# Reading a two-helix minibinder against the flagellar protein FliS

The target is FliS, an alphaproteobacterial flagellar protein; the sequence below may be one domain of it. FliS proteins are known as export chaperones for flagellin.

Target sequence: MNKYVGKQAYRNSAVSTPRIEDAHGAITVCLDTLLHNLKILADGPDQTSELYGKITSKCLTALYILQTSLDFEKGGVISDNLFKLYEYVKYQVLATSKKEAANLDQAIEVVTEITTTWRSIS

Starting binder, a 69-residue minibinder: MSEEEEFDEEELEEVLRELRENYRRMEAFANSVVRLIKSGEASPEEVKRGFDEIFDALFEILRRLKKFD

This is the structural model for those sequences.
């Protein structure tokens, strides 16, 4: 779908409030927090470190906020797709913690695209 | 390593209590942000500050807990 044609639907899927500037900024902080900590996680920090616990917890908290803030009534298919993308990212974070094969580079690419699209509609 | 010095049960219980409290703060923070986003009252600065404060506190609690490993 053309990004500009879906711009309003994208905004509606991510937020459900009339004060779009405040909600947009708060979602941006969550996306930036998630992306920043995913990049640190991809660098392979020592999993026994206190830093690892902090990084992982920030990722999972940001993902919770992002998923729970979705408006499926107004966003429809866009909200469904965003939820699945956030689930994908969450599974990569958890797989890393279980020392299983994970694709954190792909998770970073996914979140980067979401963040770029989100910032373009302010 | 000295068992008497490194296994202060009262100190360990206090750190674990702080960890449980911080976890509750993390959950309350996350739910508050969701609520504020939906009501249009979310402040990006307050959300950023919450991430910094709560998770820096988590880091310090985990650092203290590591002494009992």
């Amino acid at each position: 779908m053309n990004k500009y044609v879906g711009k309003q639907a994208y905004r509606n899927s991510a937020v459900s409030t009339p004060r779009i500037e405040d909600a947009h900024g708060a979602i941006t902080v969550c996306l930036d927090t998630l992306l920043h900590n995913l990049k640190i996680l991809a660098d392979g920090p020592d999993q026994t470190s206190e830093l690892y616990g902090k990084i992982t917890s920030k990722c999972l908290t940001a993902l919770y906020i992002l998923q729970t803030s979705l408006d499926f009534e107004k966003g429809g298919v866009i909200s469904d797709n965003l939820f699945k993308l956030y689930e994908y990212v969450k599974y990569q974070v958890l797989a890393t913690s279980k020392k299983e094969a994970a694709n954190l580079d792909q998770a970073i690419e996914v979140v980067t695209e979401i963040t770029t699209t989100w910032r373009s509609i302010s | 390593m000295s068992e008497e010095e490194e296994f202060d049960e009262e100190e360990l219980e206090e750190v674990l209590r702080e960890l449980r409290e911080n976890y509750r703060r993390m959950e309350a923070f996350a739910n508050s942000v969701v609520r504020l986003i939906k009501s249009g009252e979310a402040s990006p600065e307050e959300v950023k500050r919450g991430f910094d404060e709560i998770f820096d506190a988590l880091f310090e609690i985990l650092r203290r807990l590591k002494k009992f490993d």

All the structures here are modelled and every effect on binding is a computed estimate, with nothing yet tested in the laboratory.

## The site and the two helices that cover it

The site on the target is built mostly from helices. Its middle is largely nonpolar, with A26, I27, V29, C30, A62 and I65, joined by T33, T61, T68 and the ring of Y64. Charged residues surround it: E50, K54 and K58 on one side, and the loop residues R19, E21 and D22 on another.

The binder lays two helices over this surface. On helix 1, F29, A30, V33, V34 and I37 face T61, Y64, I65, T68 and the A26/I27 patch of the target, while N31 hydrogen-bonds to Y64 and the K38 side chain to the backbone of T68. On helix 2, P44 sits against G25, V47 against V29, and F51 among T33, T61, A62 and I65. Further along, F55 and F59 lie over the stretch from E50 to T61, D56 pairs with K54, and K66 reaches E50 and the backbone of T48.

## Around Y64, E21 and E50

Step 1 combines three mutations, N31D/E41K/F59L. The set scores above the starting design and becomes the current lead. D31 keeps the hydrogen bond to the target's Y64, and L59 still covers E50, L51 and K54, as the phenylalanine did. The clearest change is in the loop between the helices: E41 had no steady contact, whereas K41 lies against E21 and its backbone hydrogen-bonds to R19. A positive side chain plausibly suits the acidic E21 better than a negative one. Still, the three mutations arrive together, so none can be given the credit.

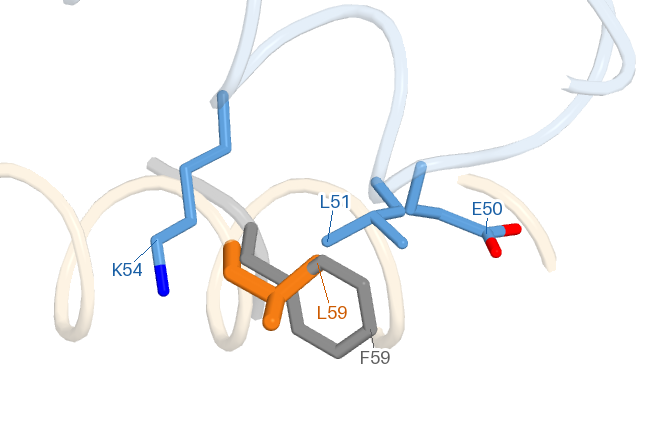
Close-up of F59L, with the old side chain in gray, the new one in orange and the target's E50, L51 and K54 in blue. In every panel, a dashed line is a polar contact in that particular model; the text counts only contacts that most of the models share.

Step 2 makes one mutation in helix 1, V15I. It scores about level with the current lead, which stays as it was. Neither valine nor isoleucine has a steady contact with the target here. The likely reason for the flat result is that a small change between two nonpolar side chains, away from the interface, gives the target nothing new to respond to.

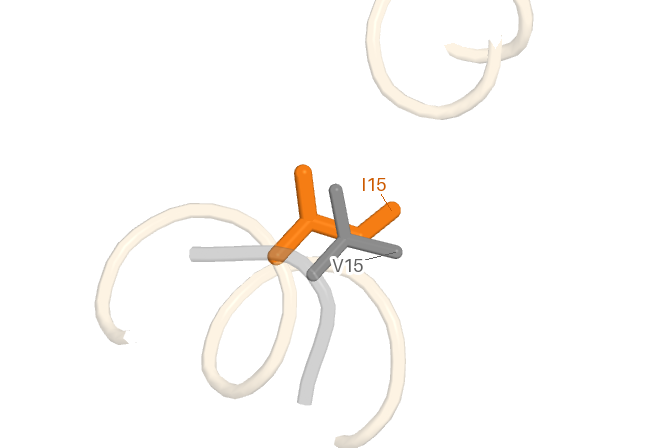
Close-up of V15I, where no target residue is close enough to be drawn.

Step 3 is K66E, near the end of helix 2. This variant is expected to be a weaker binder than the current lead, which is kept. The K66 side chain hydrogen-bonds to the backbone of the target's T48 and forms a salt bridge with E50. E66 still lies against E50, but the hydrogen bond is gone and two negative charges now sit close together. Their repulsion probably accounts for much of the loss.

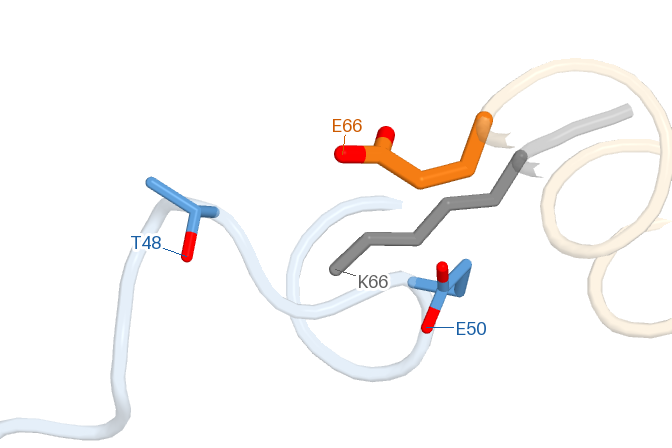
Close-up of K66E beside the target's T48 and E50.

Step 4 brings E46D/D52L/L59G, all in helix 2. It scores far below the current lead, so none of the three is carried forward. In the lead, E46 forms a salt bridge with the target's R19, D52 makes only slight contact with K58, and L59 covers E50, L51 and K54. The model no longer settles on a trustworthy arrangement for the variant, so there are no replacement contacts to interpret. Glycine has no side chain with which to cover the surface under position 59, which may contribute, but the set cannot separate that from the other two changes.

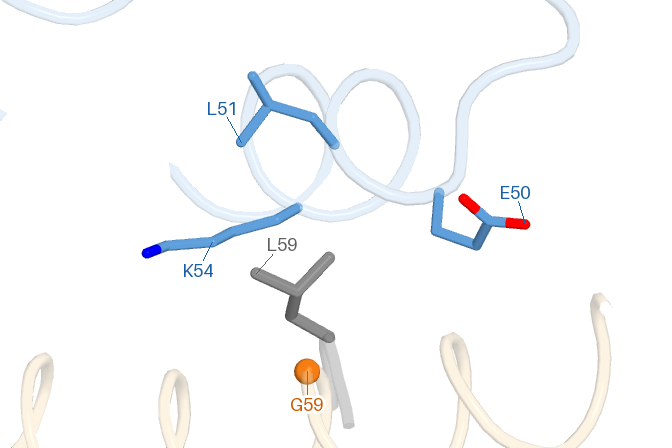
Close-up of L59G, with the variant laid onto the earlier design's pose, near the target's E50, L51 and K54.

## The loop and the start of helix 2

Step 5 tests R25M/S43D/E45A. The result is about the same as the current lead, which does not change. R25 has no steady contact before or after. S43 rests on the target's R19 and E45 only grazes I20; in the variant, both contacts disappear. Since the score hardly moves, these touches probably matter little, although small effects within the set could also cancel.

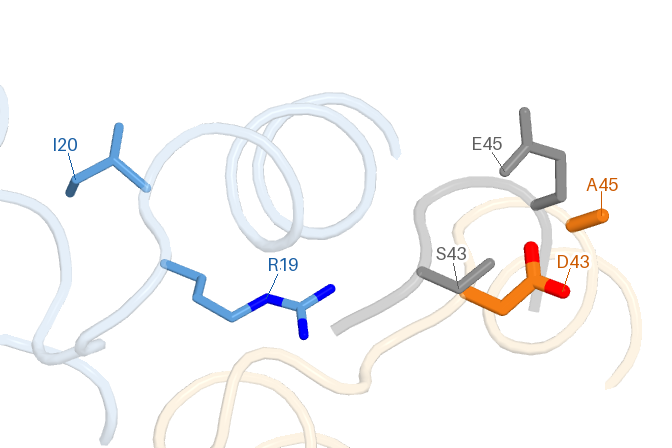
Close-up of S43D and E45A near the target's R19 and I20.

Step 6 changes three neighbors, A42Y/P44I/E45M. The variant is expected to be a much weaker binder, and the current lead stays in place. In the lead, the backbone of A42 hydrogen-bonds with the backbone of the target's D22, and P44 nestles against D22, G25 and A26. With the mutations, the predicted docking becomes unreliable. One possible reason is size: tyrosine is far bulkier than alanine where the two chains run close together. The set does not show which mutation does the harm.

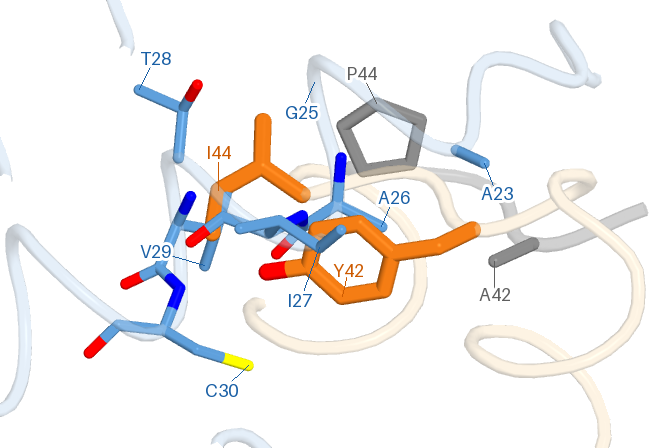
Close-up of P44I and A42Y, with the variant laid onto the earlier design's pose, near the target's A23, G25, A26, I27, T28, V29 and C30.

Step 7 puts S43D/K48Q/K66M together. It scores below the current lead and is not kept. There are gains: D43 touches the target's I20, Q48 lies more firmly against V29 than K48 did, and the binder's R63 forms a salt bridge with E50. Against them, S43 gives up R19, F51 loses its contact with K58, and position 66 loses both its hydrogen bond to the T48 backbone and its salt bridge with E50. M66 rests on S49 and E50 but carries no charge, so it cannot replace that salt bridge. This is a likely part of the cost, though not one the set isolates.

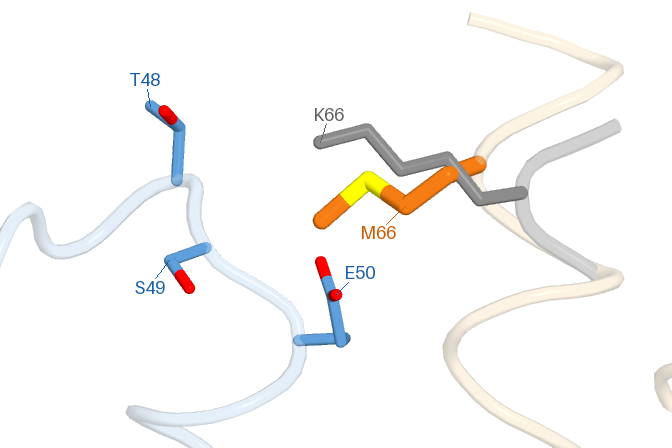
Close-up of K66M beside the target's T48, S49 and E50.

## Helix 1 over Y64 and I65, helix 2 over K54 to T61

Step 8 is the single mutation A30V. It scores far below the current lead, and alanine stays. A30 sits directly against the target's Y64 and I65. Valine is also nonpolar, so greasiness is not what changes; the likelier problem is the extra bulk in a close fit. The model offers no dependable pose that would show how the helix responds.

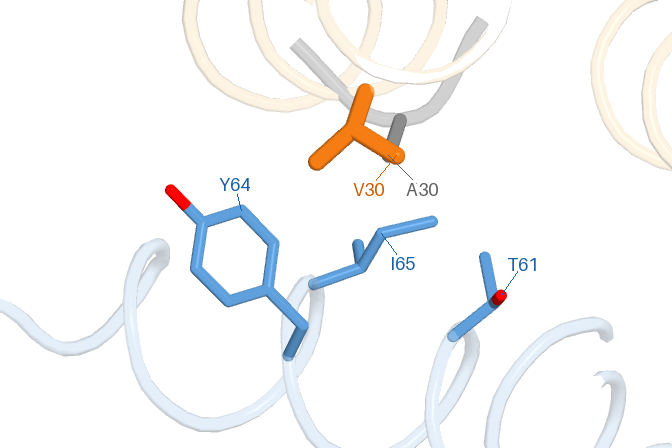
Close-up of A30V near the target's T61, Y64 and I65.

Step 9 joins I37Q/A42Y/F55Q. A much weaker binder is expected, and the lead is unchanged. I37 covers the target's A26, I27 and S69, while F55 lies across K54, S57, K58 and T61; A42 supplies the backbone hydrogen bond to D22. Two of the mutations replace nonpolar side chains with polar glutamine, which probably gives up favorable burial. A42Y is here as well, however, and with no reliable docking the shares cannot be divided.

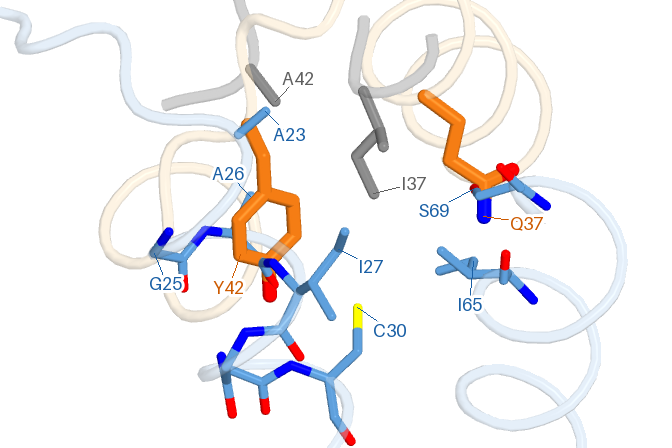
Close-up of I37Q and A42Y, with the variant laid onto the earlier design's pose, near the target's A23, G25, A26, I27, T28, V29, C30, I65 and S69.

Step 10 spreads E46Q/F55Y/L62D along helix 2. The score falls far below that of the current lead, which remains. Q46 lacks the charge that lets E46 pair with the target's R19. F55Y keeps an aromatic ring but adds a hydroxyl group over K54, S57, K58 and T61. L62D exchanges a nonpolar side chain beside E50 and G53 for an acidic one, so repulsion from E50 is a reasonable suspicion. The predicted complex is too uncertain to confirm it, and the three effects remain tangled.

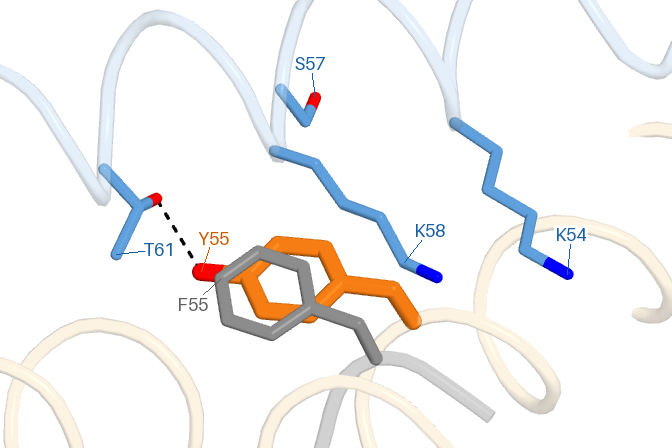
Close-up of F55Y near the target's K54, S57, K58 and T61.

## F51 in the middle of helix 2

Step 11 is F51A, alone. The variant scores far below the current lead, so the phenylalanine stays. F51 touches five target residues, T33, K58, T61, A62 and I65, more than any other binder side chain. Alanine is too small to fill that space, which is the probable reason that the model loses its confidence in the docking.

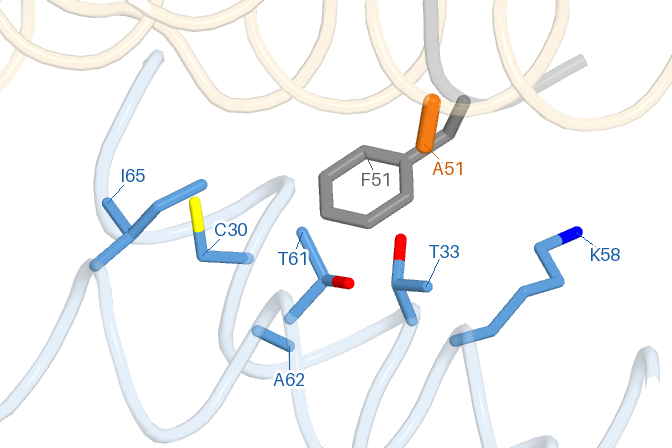
Close-up of F51A, with the variant laid onto the earlier design's pose, near the target's C30, T33, K58, T61, A62 and I65.

Step 12 tries F51L at the same position. Again the variant is expected to bind much more weakly, and the lead holds. Leucine is nonpolar and considerably larger than alanine, yet the docking is just as unclear. Taken with the previous step, this suggests that a nonpolar side chain is not enough here and that the size and flat ring of phenylalanine matter.

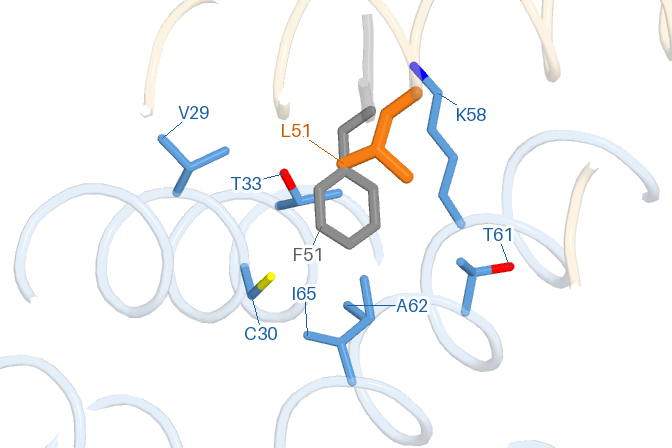
Close-up of F51L near the target's V29, C30, T33, K58, T61, A62 and I65.

## Where helix 1 meets T68, and helix 2 again

Step 13 is K38R, near the end of helix 1. It scores far below the current lead, and lysine is retained. Both side chains carry a positive charge, and both hydrogen-bond to the backbone of the target's T68. The only listed loss is the lysine's contact with S69. That seems too small to explain so large a drop, so the cause remains open.

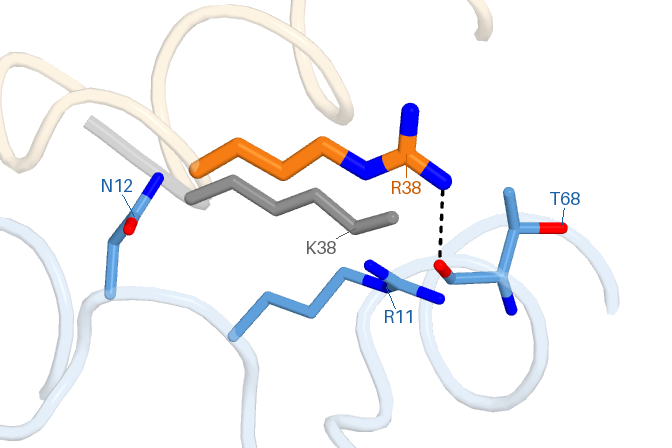
Close-up of K38R, with the old binder laid onto the new pose, near the target's R11, N12 and T68.

Step 14 groups V34L/E45V/E46Q. This set too is expected to be a much weaker binder than the current lead, which carries on unchanged. V34 fits against the target's I65 and T68, E45 just brushes I20, and E46 holds its salt bridge with R19. Losing the charge at position 46 is one plausible contributor, and the larger leucine at 34 is another. No trustworthy pose emerges to decide between them.

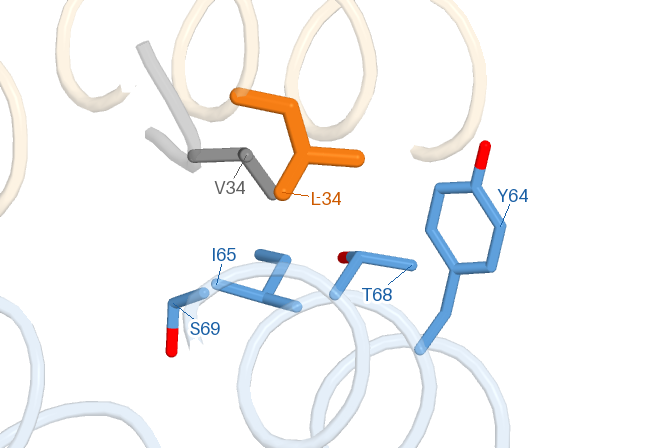
Close-up of V34L near the target's Y64, I65, T68 and S69.

Step 15 applies E45Q/F51Q/K66L. The outcome is far below the current lead, and nothing is carried forward. F51Q places a polar side chain where the ring met T33, K58, T61, A62 and I65, and K66L removes the charge that faced E50. Both changes probably hurt, given what single mutations at these two positions do, but their shares here are unknown, and the docking is again unresolved.

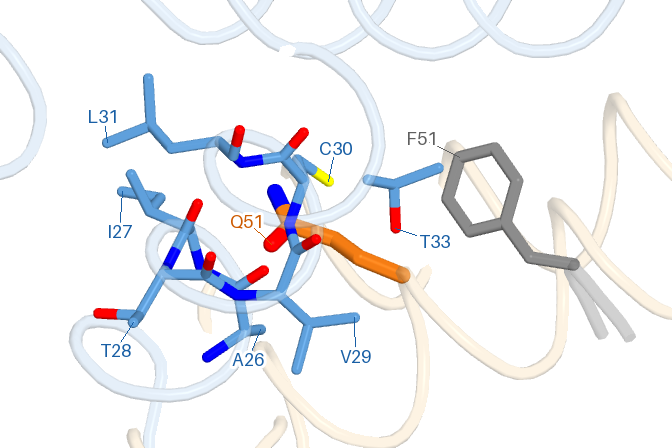
Close-up of F51Q, with the variant laid onto the earlier design's pose, near the target's A26, I27, T28, V29, C30, L31 and T33.

## The edges near E50 and S57

Step 16 is L59T. It scores below the current lead, so leucine stays. L59 covers the target's E50, L51 and K54, whereas T59 keeps only E50. Threonine is shorter and more polar, which fits the lost coverage.

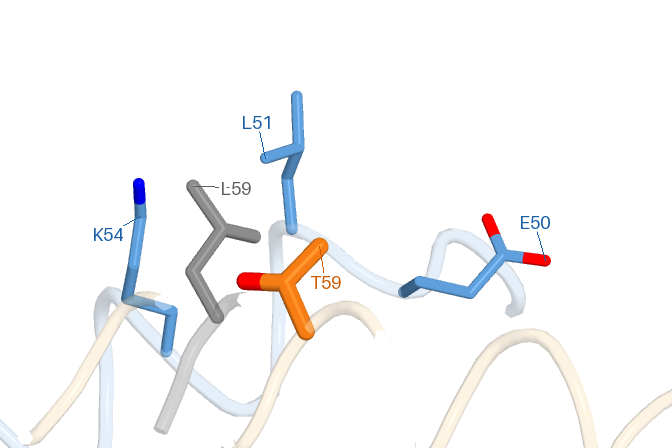
Close-up of L59T near the target's E50, L51 and K54.

Step 17 is M26Q, on helix 1. The variant scores above the current lead and replaces it. The contacts do not explain why: methionine and glutamine both make the same faint contact with the target's S57 and T61. Perhaps a polar side chain is simply more at ease at a position that buries so little against the target.

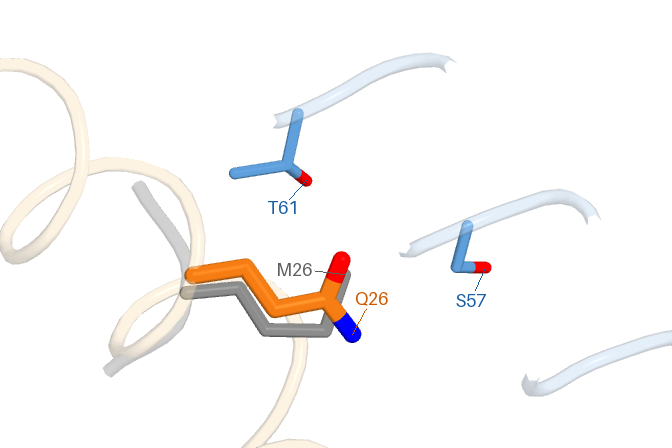
Close-up of M26Q near the target's S57 and T61.

## The finished interface

The best design overall is the one from step 17. It carries N31D, E41K, F59L and M26Q, and it scores far above the starting design, with a confidently predicted interface.

Final binder: MSEEEEFDEEELEEVLRELRENYRRQEAFADSVVRLIKSGKASPEEVKRGFDEIFDALLEILRRLKKFD

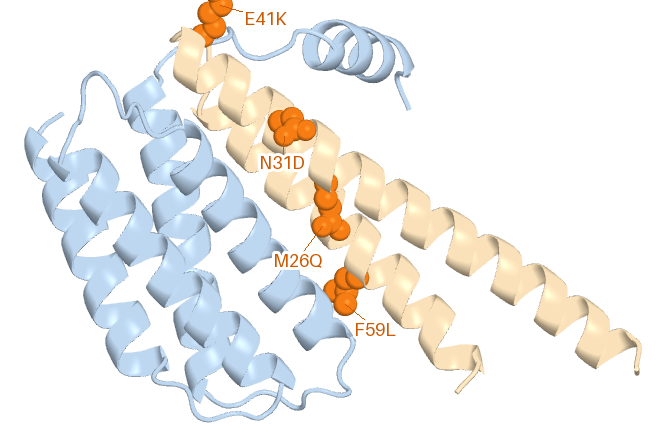
The whole final complex, with the target in pale blue, the binder in pale orange and the side chains that differ from the start shown as orange spheres.

## What this target wants from a binder

The predictions favor a nonpolar core with well-placed charges around it. F51 is the clearest anchor: alanine and leucine each fail badly there on their own, and glutamine does so within a set, so a phenylalanine should be kept over T33, T61, A62 and I65. Position 30, against Y64 and I65, favors a small alanine, since even valine costs a great deal. Position 59 favors leucine over threonine for covering E50, L51 and K54; phenylalanine makes the same contacts, and its exchange for leucine was never tested alone.

Among the charged positions, 66 favors lysine, which reaches the T48 backbone and lies beside the acidic E50. Glutamate there is predicted to weaken binding, and the sets with methionine or leucine also score lower. Position 38 favors lysine over arginine, for reasons that the contacts leave unclear. An acidic E46 facing R19 and a lysine at 41 near E21 both make sense as charge pairs, but they were tested only in company.

The same caution covers I37, A42, P44, F55 and L62: every set that changes them scores far lower, so leaving them alone is prudent, though no single mutation proves their worth. At the margins there is more freedom. V15I changes little, and glutamine is favored at 26 despite its faint contact. Above all, the predictions advise against shrinking F51, adding bulk at A30, or placing a negative charge at position 66 beside E50.